# Editing a minibinder against Immunity protein 10

The target was Immunity protein 10 from Spirosomataceae, possibly a single domain of it: MKFSASAVNISKDENDILMIGFLEDENYDNYVVIQFSNDFEEQDKSFNWSKYYLELSKLGGCYSCIDTIILTKKHFEISLNDYGKKVLNYDKISISYDISLEEFTKLQKYINIIFKDEEKIVLKSL

The starting binder had 77 residues: NEYFLKFLKYIAYFHKRVKKIVKSDDFENYEEKLKKLTKEFMEKEGIEDEEELEEELFQYARKLLENLIKQKEEKKK

A model of the two together, with the target as the first chain:
Amino acid sequence: MKFSASAVNISKDENDILMIGFLEDENYDNYVVIQFSNDFEEQDKSFNWSKYYLELSKLGGCYSCIDTIILTKKHFEISLNDYGKKVLNYDKISISYDISLEEFTKLQKYINIIFKDEEKIVLKSL
Amino acid sequence: NEYFLKFLKYIAYFHKRVKKIVKSDDFENYEEKLKKLTKEFMEKEGIEDEEELEEELFQYARKLLENLIKQKEEKKK
């Protein structure tokens, strides 16, 4: 899955749910959403559900699906693990964008917050 | 983009609530629960008389429920 995002949004609701969204355009044919919650229980672990949930446009979403994340000023790449490839039917998601340094700094901050405790994920922020 | 921010809010709203249904195995009358959640969201956002949008939101919530049930069951094996 590969697209150029016309919109990159980060939000935090009153329940401390963090949302990062990448949208190609107003047609909503291609979007990527990463959702994160610290409301994480022992039951969630029993299902092997992560604190994050990755949603791809019309394909649905998946817990515990990410192998590698590469984040740069111009590019965001997610490589899926074997389970994620099975559920989402892609190996990799590649998103390009043209955002300000301020917006990029905010994106870096929230990506680090979301994935800091994910021991199995390789995170490269360049 | 204010519209995309609103879209993110609706995703967060449904995911939180559908996740609770799936975790508790509380599936009795789940379609009624999902319809109620959809109407509550529309009321909270001040959206009235949008039958087509209401149906789209309901179908999103139903698809999410089915997907989370599947991912829960796959991990139990």

The site combined strands bearing target Met19, Tyr31, Val33, Gln35, Tyr53 and Glu55 with a helix-and-loop region bearing acidic Glu41 and Asp44 and aromatic Phe47 and Trp49. The binder met it mainly through helices 1 and 3.

All structures and binding outcomes here were computed, and none came from an assay. Each variant was built from and compared with the best design so far, called the reference. Residues belong to the binder unless labelled as the target's.

1. Changing leucine 5 to methionine and lysine 23 to alanine decreased predicted affinity. Met5 gained contact with target Asn9 and Ser11, but Ala23, further along helix 1, lost the salt bridges to target Glu41 and Asp44. That loss probably outweighed the added packing.

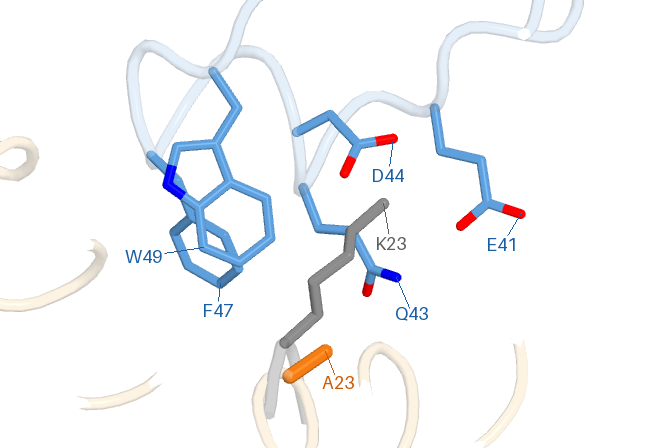
Lysine 23 to alanine near target Glu41 and Asp44, with the old side chain gray, the new one orange and target residues blue. Each close-up shows one of several predicted models, with close polar atoms joined by dashes; the discussion ignores those that don't recur across predictions.

2. With phenylalanine 7 to tyrosine and leucine 68 to alanine, predicted affinity decreased sharply. Tyr7 added a hydrogen bond to target Tyr31 but left target Tyr28. In helix 3, Leu68 had rested against target Trp49, Tyr53 and Tyr63, an aromatic patch that alanine was probably too small to cover.

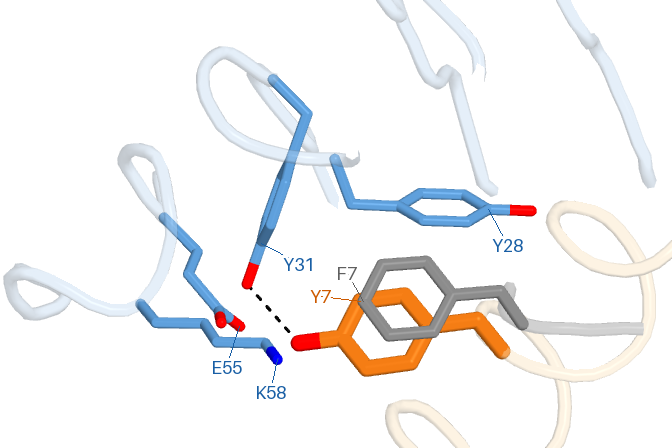
Phenylalanine 7 to tyrosine, with target Tyr28 and Tyr31.

3. Phenylalanine 7 to methionine and histidine 15 to methionine left predicted affinity about the same. These helix 1 methionines preserved most of the packing. The hydrogen bonds from His15 to target Gln35 and Tyr63 disappeared, suggesting that bulk could partly stand in for them.

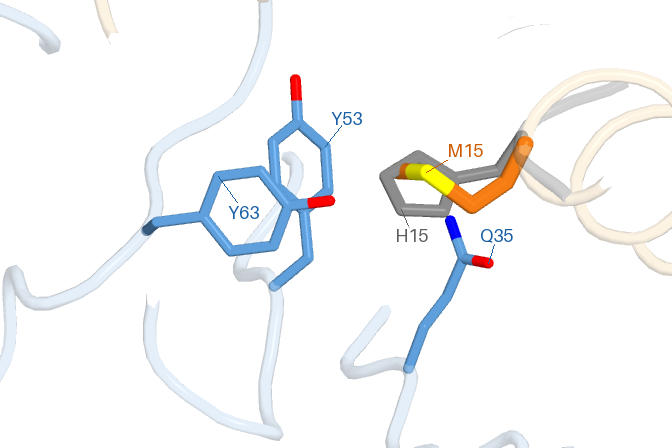
Histidine 15 to methionine, with target Gln35, Tyr53 and Tyr63.

4. Asparagine 1 to glutamine and phenylalanine 4 to tryptophan made little difference to predicted affinity. The terminal residue only grazed the target in either form. Trp4 kept contact with target Leu23 and Tyr28 and hydrogen-bonded to target Asn9, which Leu8 stopped touching, perhaps an even trade.

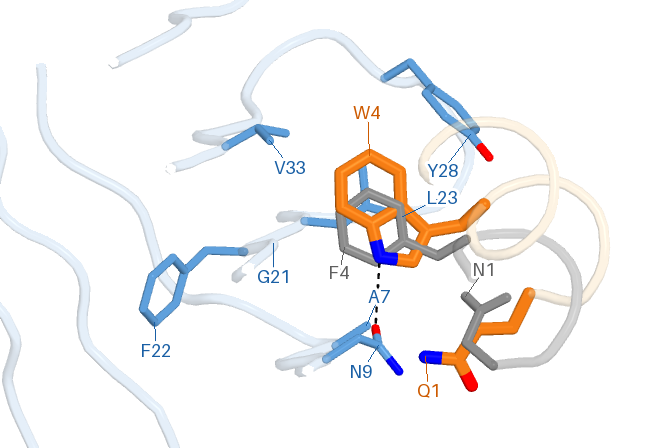
Phenylalanine 4 to tryptophan and asparagine 1 to glutamine, with target Asn9, Leu23 and Tyr28.

5. Phenylalanine 4 to tyrosine and isoleucine 11 to lysine increased predicted affinity, and both were carried into a new reference. Tyr4 stayed against target Leu23 and Tyr28. In helix 1, Ile11 had touched target Met19, whereas Lys11 lay along target Val33, hydrogen-bonded to target Tyr31 and formed a salt bridge with target Glu55. Lysine's hydrocarbon stem and charged tip plausibly suited this mixed surface, though neither edit was tested alone.

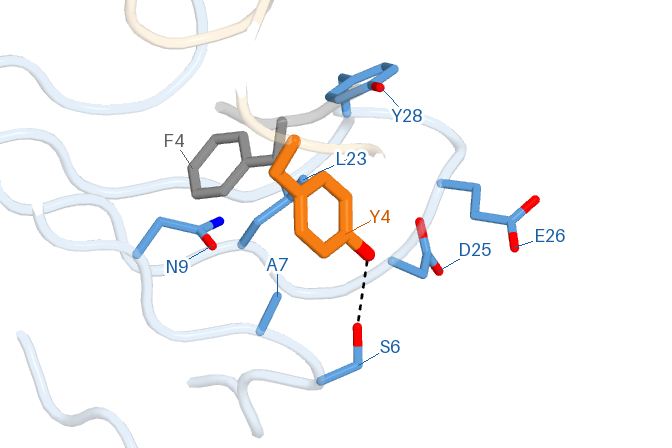
Phenylalanine 4 to tyrosine, with target Ala7, Asn9, Leu23 and Tyr28.

6. Leucine 8 to isoleucine and lysine 19 to valine, both in helix 1, greatly decreased predicted affinity. Ile8 kept contact with target Met19 but lost target Asn9 and Val33. Short, uncharged Val19 gave up the salt bridge to target Asp44 and most contact with target Trp49. Either loss could have mattered.

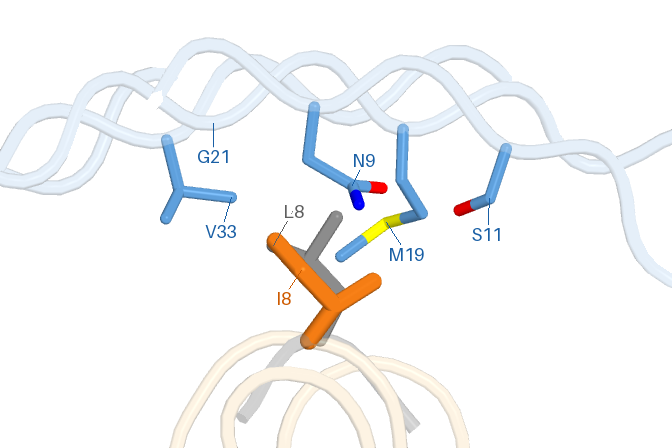
Leucine 8 to isoleucine, with target Asn9, Met19 and Val33.

7. After lysine 11 to phenylalanine and lysine 76 to methionine, predicted affinity decreased. Phe11 still touched target Tyr31, Val33 and Glu55, but without lysine's side-chain hydrogen bond or salt bridge. Position 76, in the tail, had no lasting contact either way, which pointed to those polar interactions.

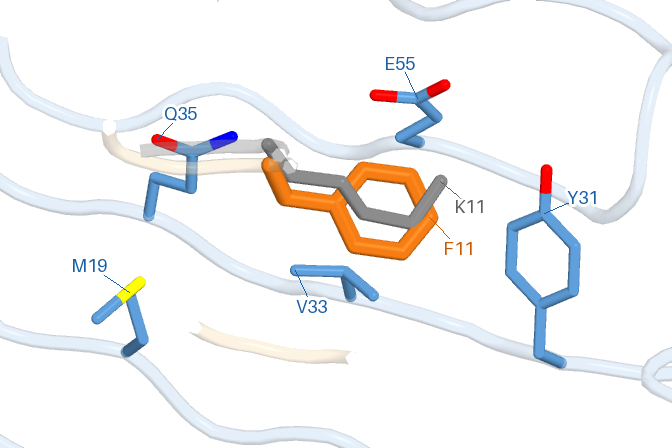
Lysine 11 to phenylalanine, with target Tyr31, Val33 and Glu55.

8. Tyrosine 3 to phenylalanine and leucine 8 to glutamate left predicted affinity essentially unchanged. Phe3 settled against target Tyr28. Glu8 lost target Val33 but hydrogen-bonded to target Asn9, Ser11 and the Gly21 backbone, possibly repaying the cost of bringing a charge into the interface.

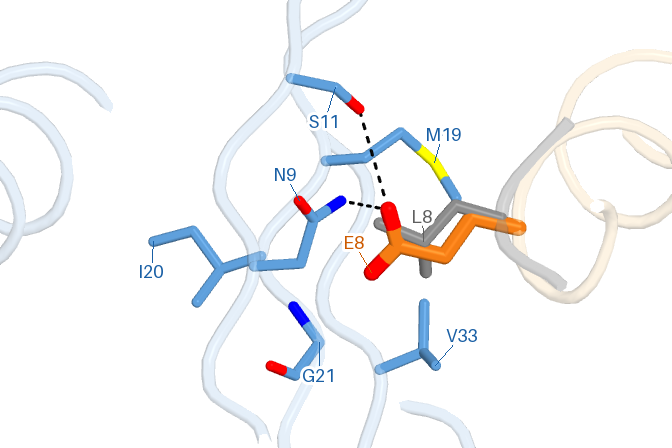
Leucine 8 to glutamate, with target Asn9, Ser11, Met19 and Gly21.

9. Pairing leucine 8 to asparagine with lysine 19 to glycine brought a large decrease in predicted affinity. Asn8 traded some packing for a hydrogen bond to target Ser11. Gly19 had no side chain to reach target Asp44 or Trp49, and glycine may also have destabilized the helix.

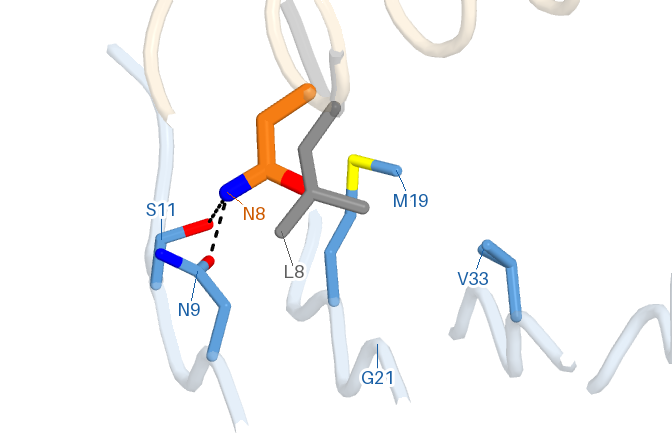
Leucine 8 to asparagine, with target Ser11, Met19 and Val33.

10. Lysine 11 to leucine and lysine 72 to glutamate decreased predicted affinity steeply. Leu11 touched target Met19 and Val33 but could not pair with target Glu55. In helix 3, Glu72 kept contact with target Phe47, although its reversed charge may have suited this acidic site poorly.

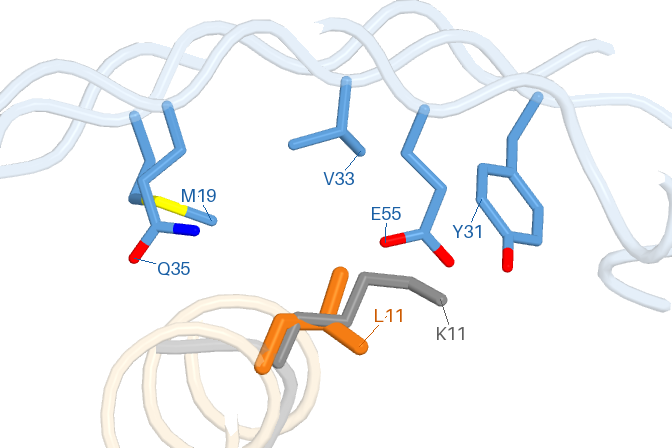
Lysine 11 to leucine, with target Met19, Val33 and Glu55.

11. With leucine 8 to phenylalanine and leucine 68 to arginine, predicted affinity decreased greatly. Phe8 exchanged target Val33 for target Gly21. Arg68 hydrogen-bonded to target Tyr63, while His15 lost its hold on that ring. A long, charged side chain may have disrupted the aromatic patch, or Phe8 may have fitted badly.

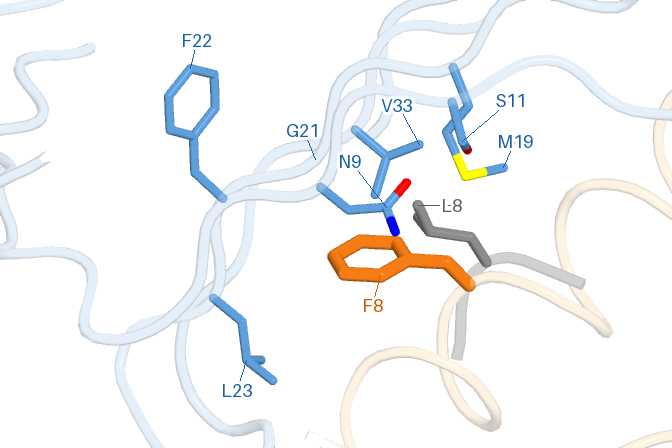
Leucine 8 to phenylalanine, with target Met19, Gly21 and Val33.

12. Lysine 23 to aspartate and lysine 76 to asparagine produced a large decrease in predicted affinity. Asp23 gained a hydrogen bond to target Trp49 but lost the salt bridges and placed a negative charge beside target Asp44. Asn76 only brushed target Phe47, making the charge reversal the likelier cause.

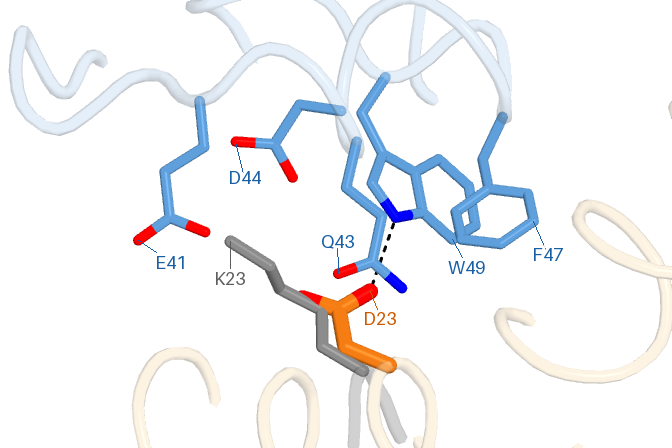
Lysine 23 to aspartate, with target Glu41, Asp44 and Trp49.

13. Lysine 16 to valine and lysine 23 to aspartate decreased predicted affinity. In helix 1, Val16 still touched target Ile17 but lost a hydrogen bond to target Asn15. Asp23 again faced target Asp44. The contacts did not explain why the decrease was smaller than in variant 12.

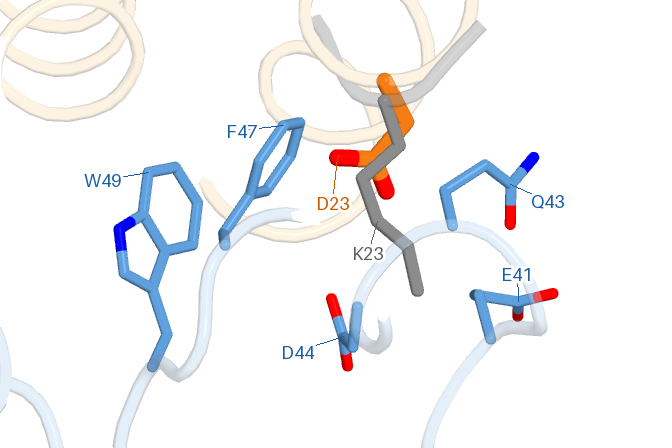
Lysine 23 to aspartate, with target Glu41, Gln43 and Asp44.

14. Following tyrosine 3 to phenylalanine and glutamate 74 to glutamine, predicted affinity held roughly steady. Phe3 again met target Tyr28. In the tail, Gln74 preserved the hydrogen bond and packing with target Tyr83, so that contact seemed not to need a charge.

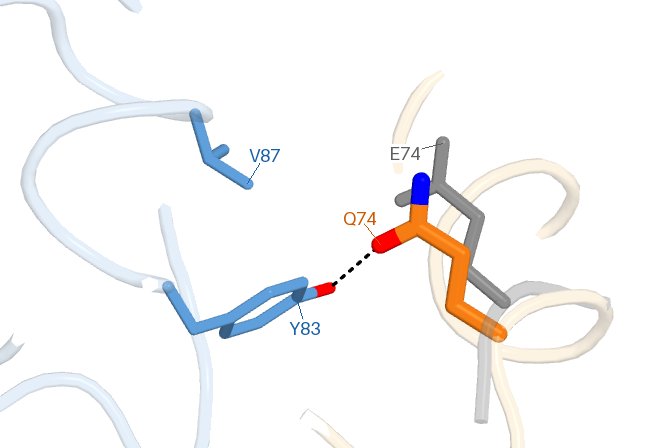
Glutamate 74 to glutamine, with target Tyr83 and Val87.

15. Valine 22 to alanine and leucine 68 to aspartate decreased predicted affinity. Ala22 lost only a glancing contact between helix 1 and target Trp49. Asp68 touched that ring and hydrogen-bonded to target Tyr63 but left target Tyr53. Stripping water from a carboxylate among aromatic rings was probably costly.

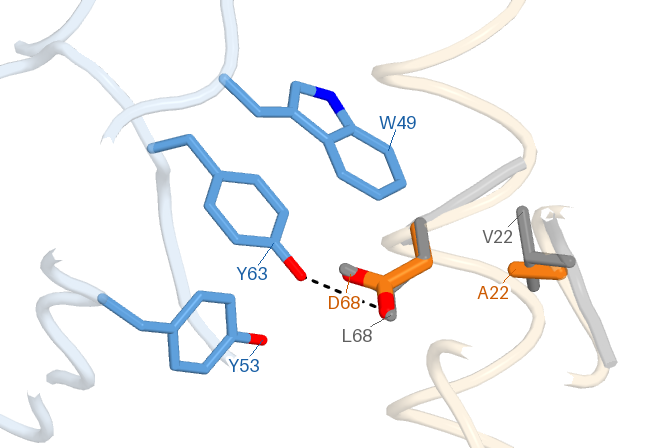
Leucine 68 to aspartate and valine 22 to alanine, with target Trp49, Tyr53 and Tyr63.

16. Changing histidine 15 to serine and asparagine 67 to histidine sharply decreased predicted affinity. Ser15 kept a hydrogen bond to target Gln35 but no longer reached target Tyr53 or Tyr63, consistent with the need for bulk suggested by variant 3. However, His67 in helix 3 also lost hydrogen bonds to target Tyr53 and Gly61, so the cause remained uncertain.

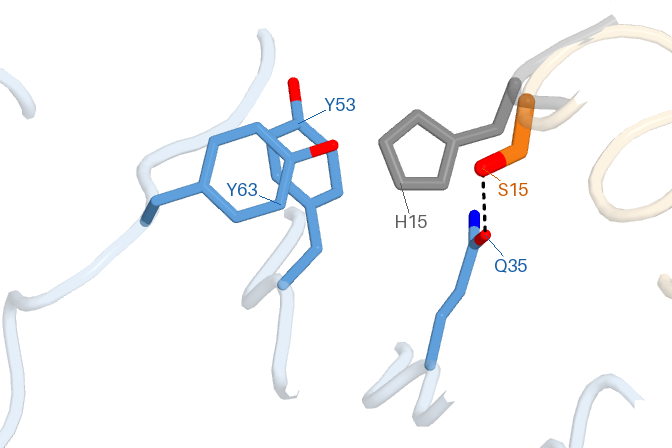
Histidine 15 to serine, with target Gln35, Tyr53 and Tyr63.

17. With lysine 11 to aspartate and lysine 76 to histidine, predicted affinity decreased. Asp11 hydrogen-bonded to target Gln35 but replaced the attraction to target Glu55 with likely repulsion. His76 made no stable contact, again implicating position 11.

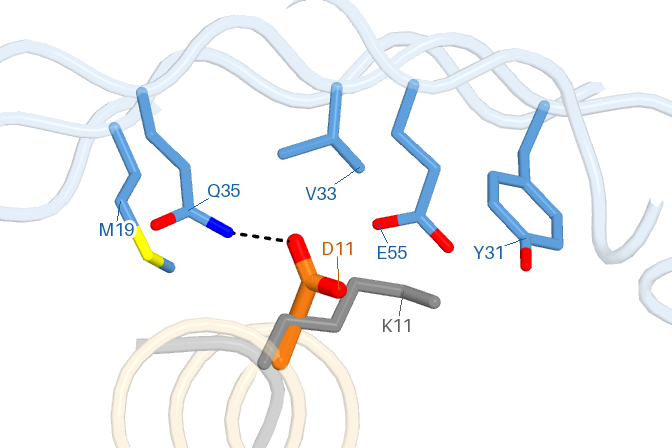
Lysine 11 to aspartate, with target Tyr31, Gln35 and Glu55.

18. Phenylalanine 14 to valine and glutamate 74 to aspartate increased predicted affinity, and this variant became the reference. Position 14 in helix 1 had no lasting target contact before or after. The shorter Asp74 kept the hydrogen bond to target Tyr83, which Gln71 now also touched, while Phe7 lost contact with target Tyr28 and Tyr31. These shifts did not clearly explain the gain.

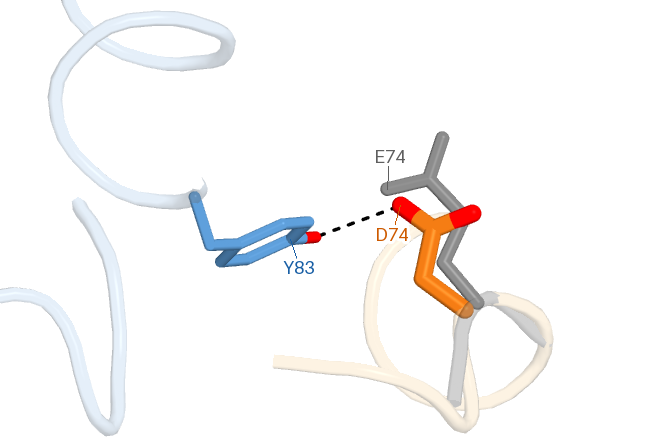
Glutamate 74 to aspartate, with target Tyr83.

Variant 18 was the best overall, with higher predicted affinity than the start and a confidently modelled interface. It carried phenylalanine 4 to tyrosine, isoleucine 11 to lysine, phenylalanine 14 to valine and glutamate 74 to aspartate.

Final sequence: NEYYLKFLKYKAYVHKRVKKIVKSDDFENYEEKLKKLTKEFMEKEGIEDEEELEEELFQYARKLLENLIKQKEDKKK

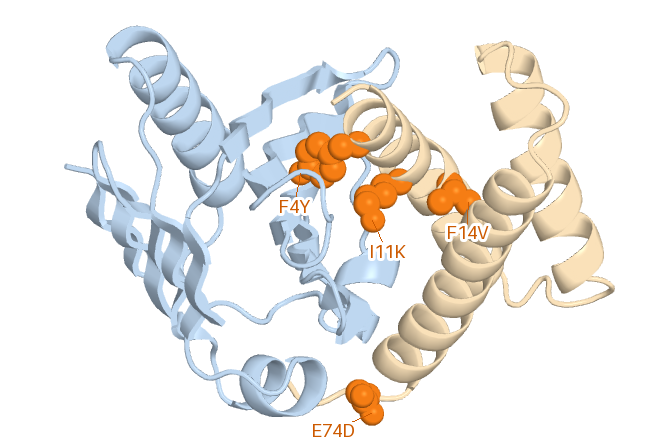
The final complex, with the target pale blue, the binder pale orange and side chains that differ from the start as orange spheres.

Because edits came in pairs, the preferences at individual positions remained inferences. The predictions favored lysines along helix 1 facing the target's acids: Lys11 with target Glu55, Lys19 with target Asp44, and Lys23 with target Glu41 and Asp44. Against the target's aromatic patch they favored hydrophobic Leu68 and a sizeable residue at 15, either histidine or methionine.

Elsewhere, the predictions accepted an aromatic ring at 4, leucine or glutamate at 8, and a hydrogen-bond partner for target Tyr83 at 74, where aspartate alongside Val14 did best. They disfavored removing or reversing the positive charges at 11, 19 and 23, shrinking residue 15, and placing a small or charged side chain at 68, even when the replacement gained a hydrogen bond.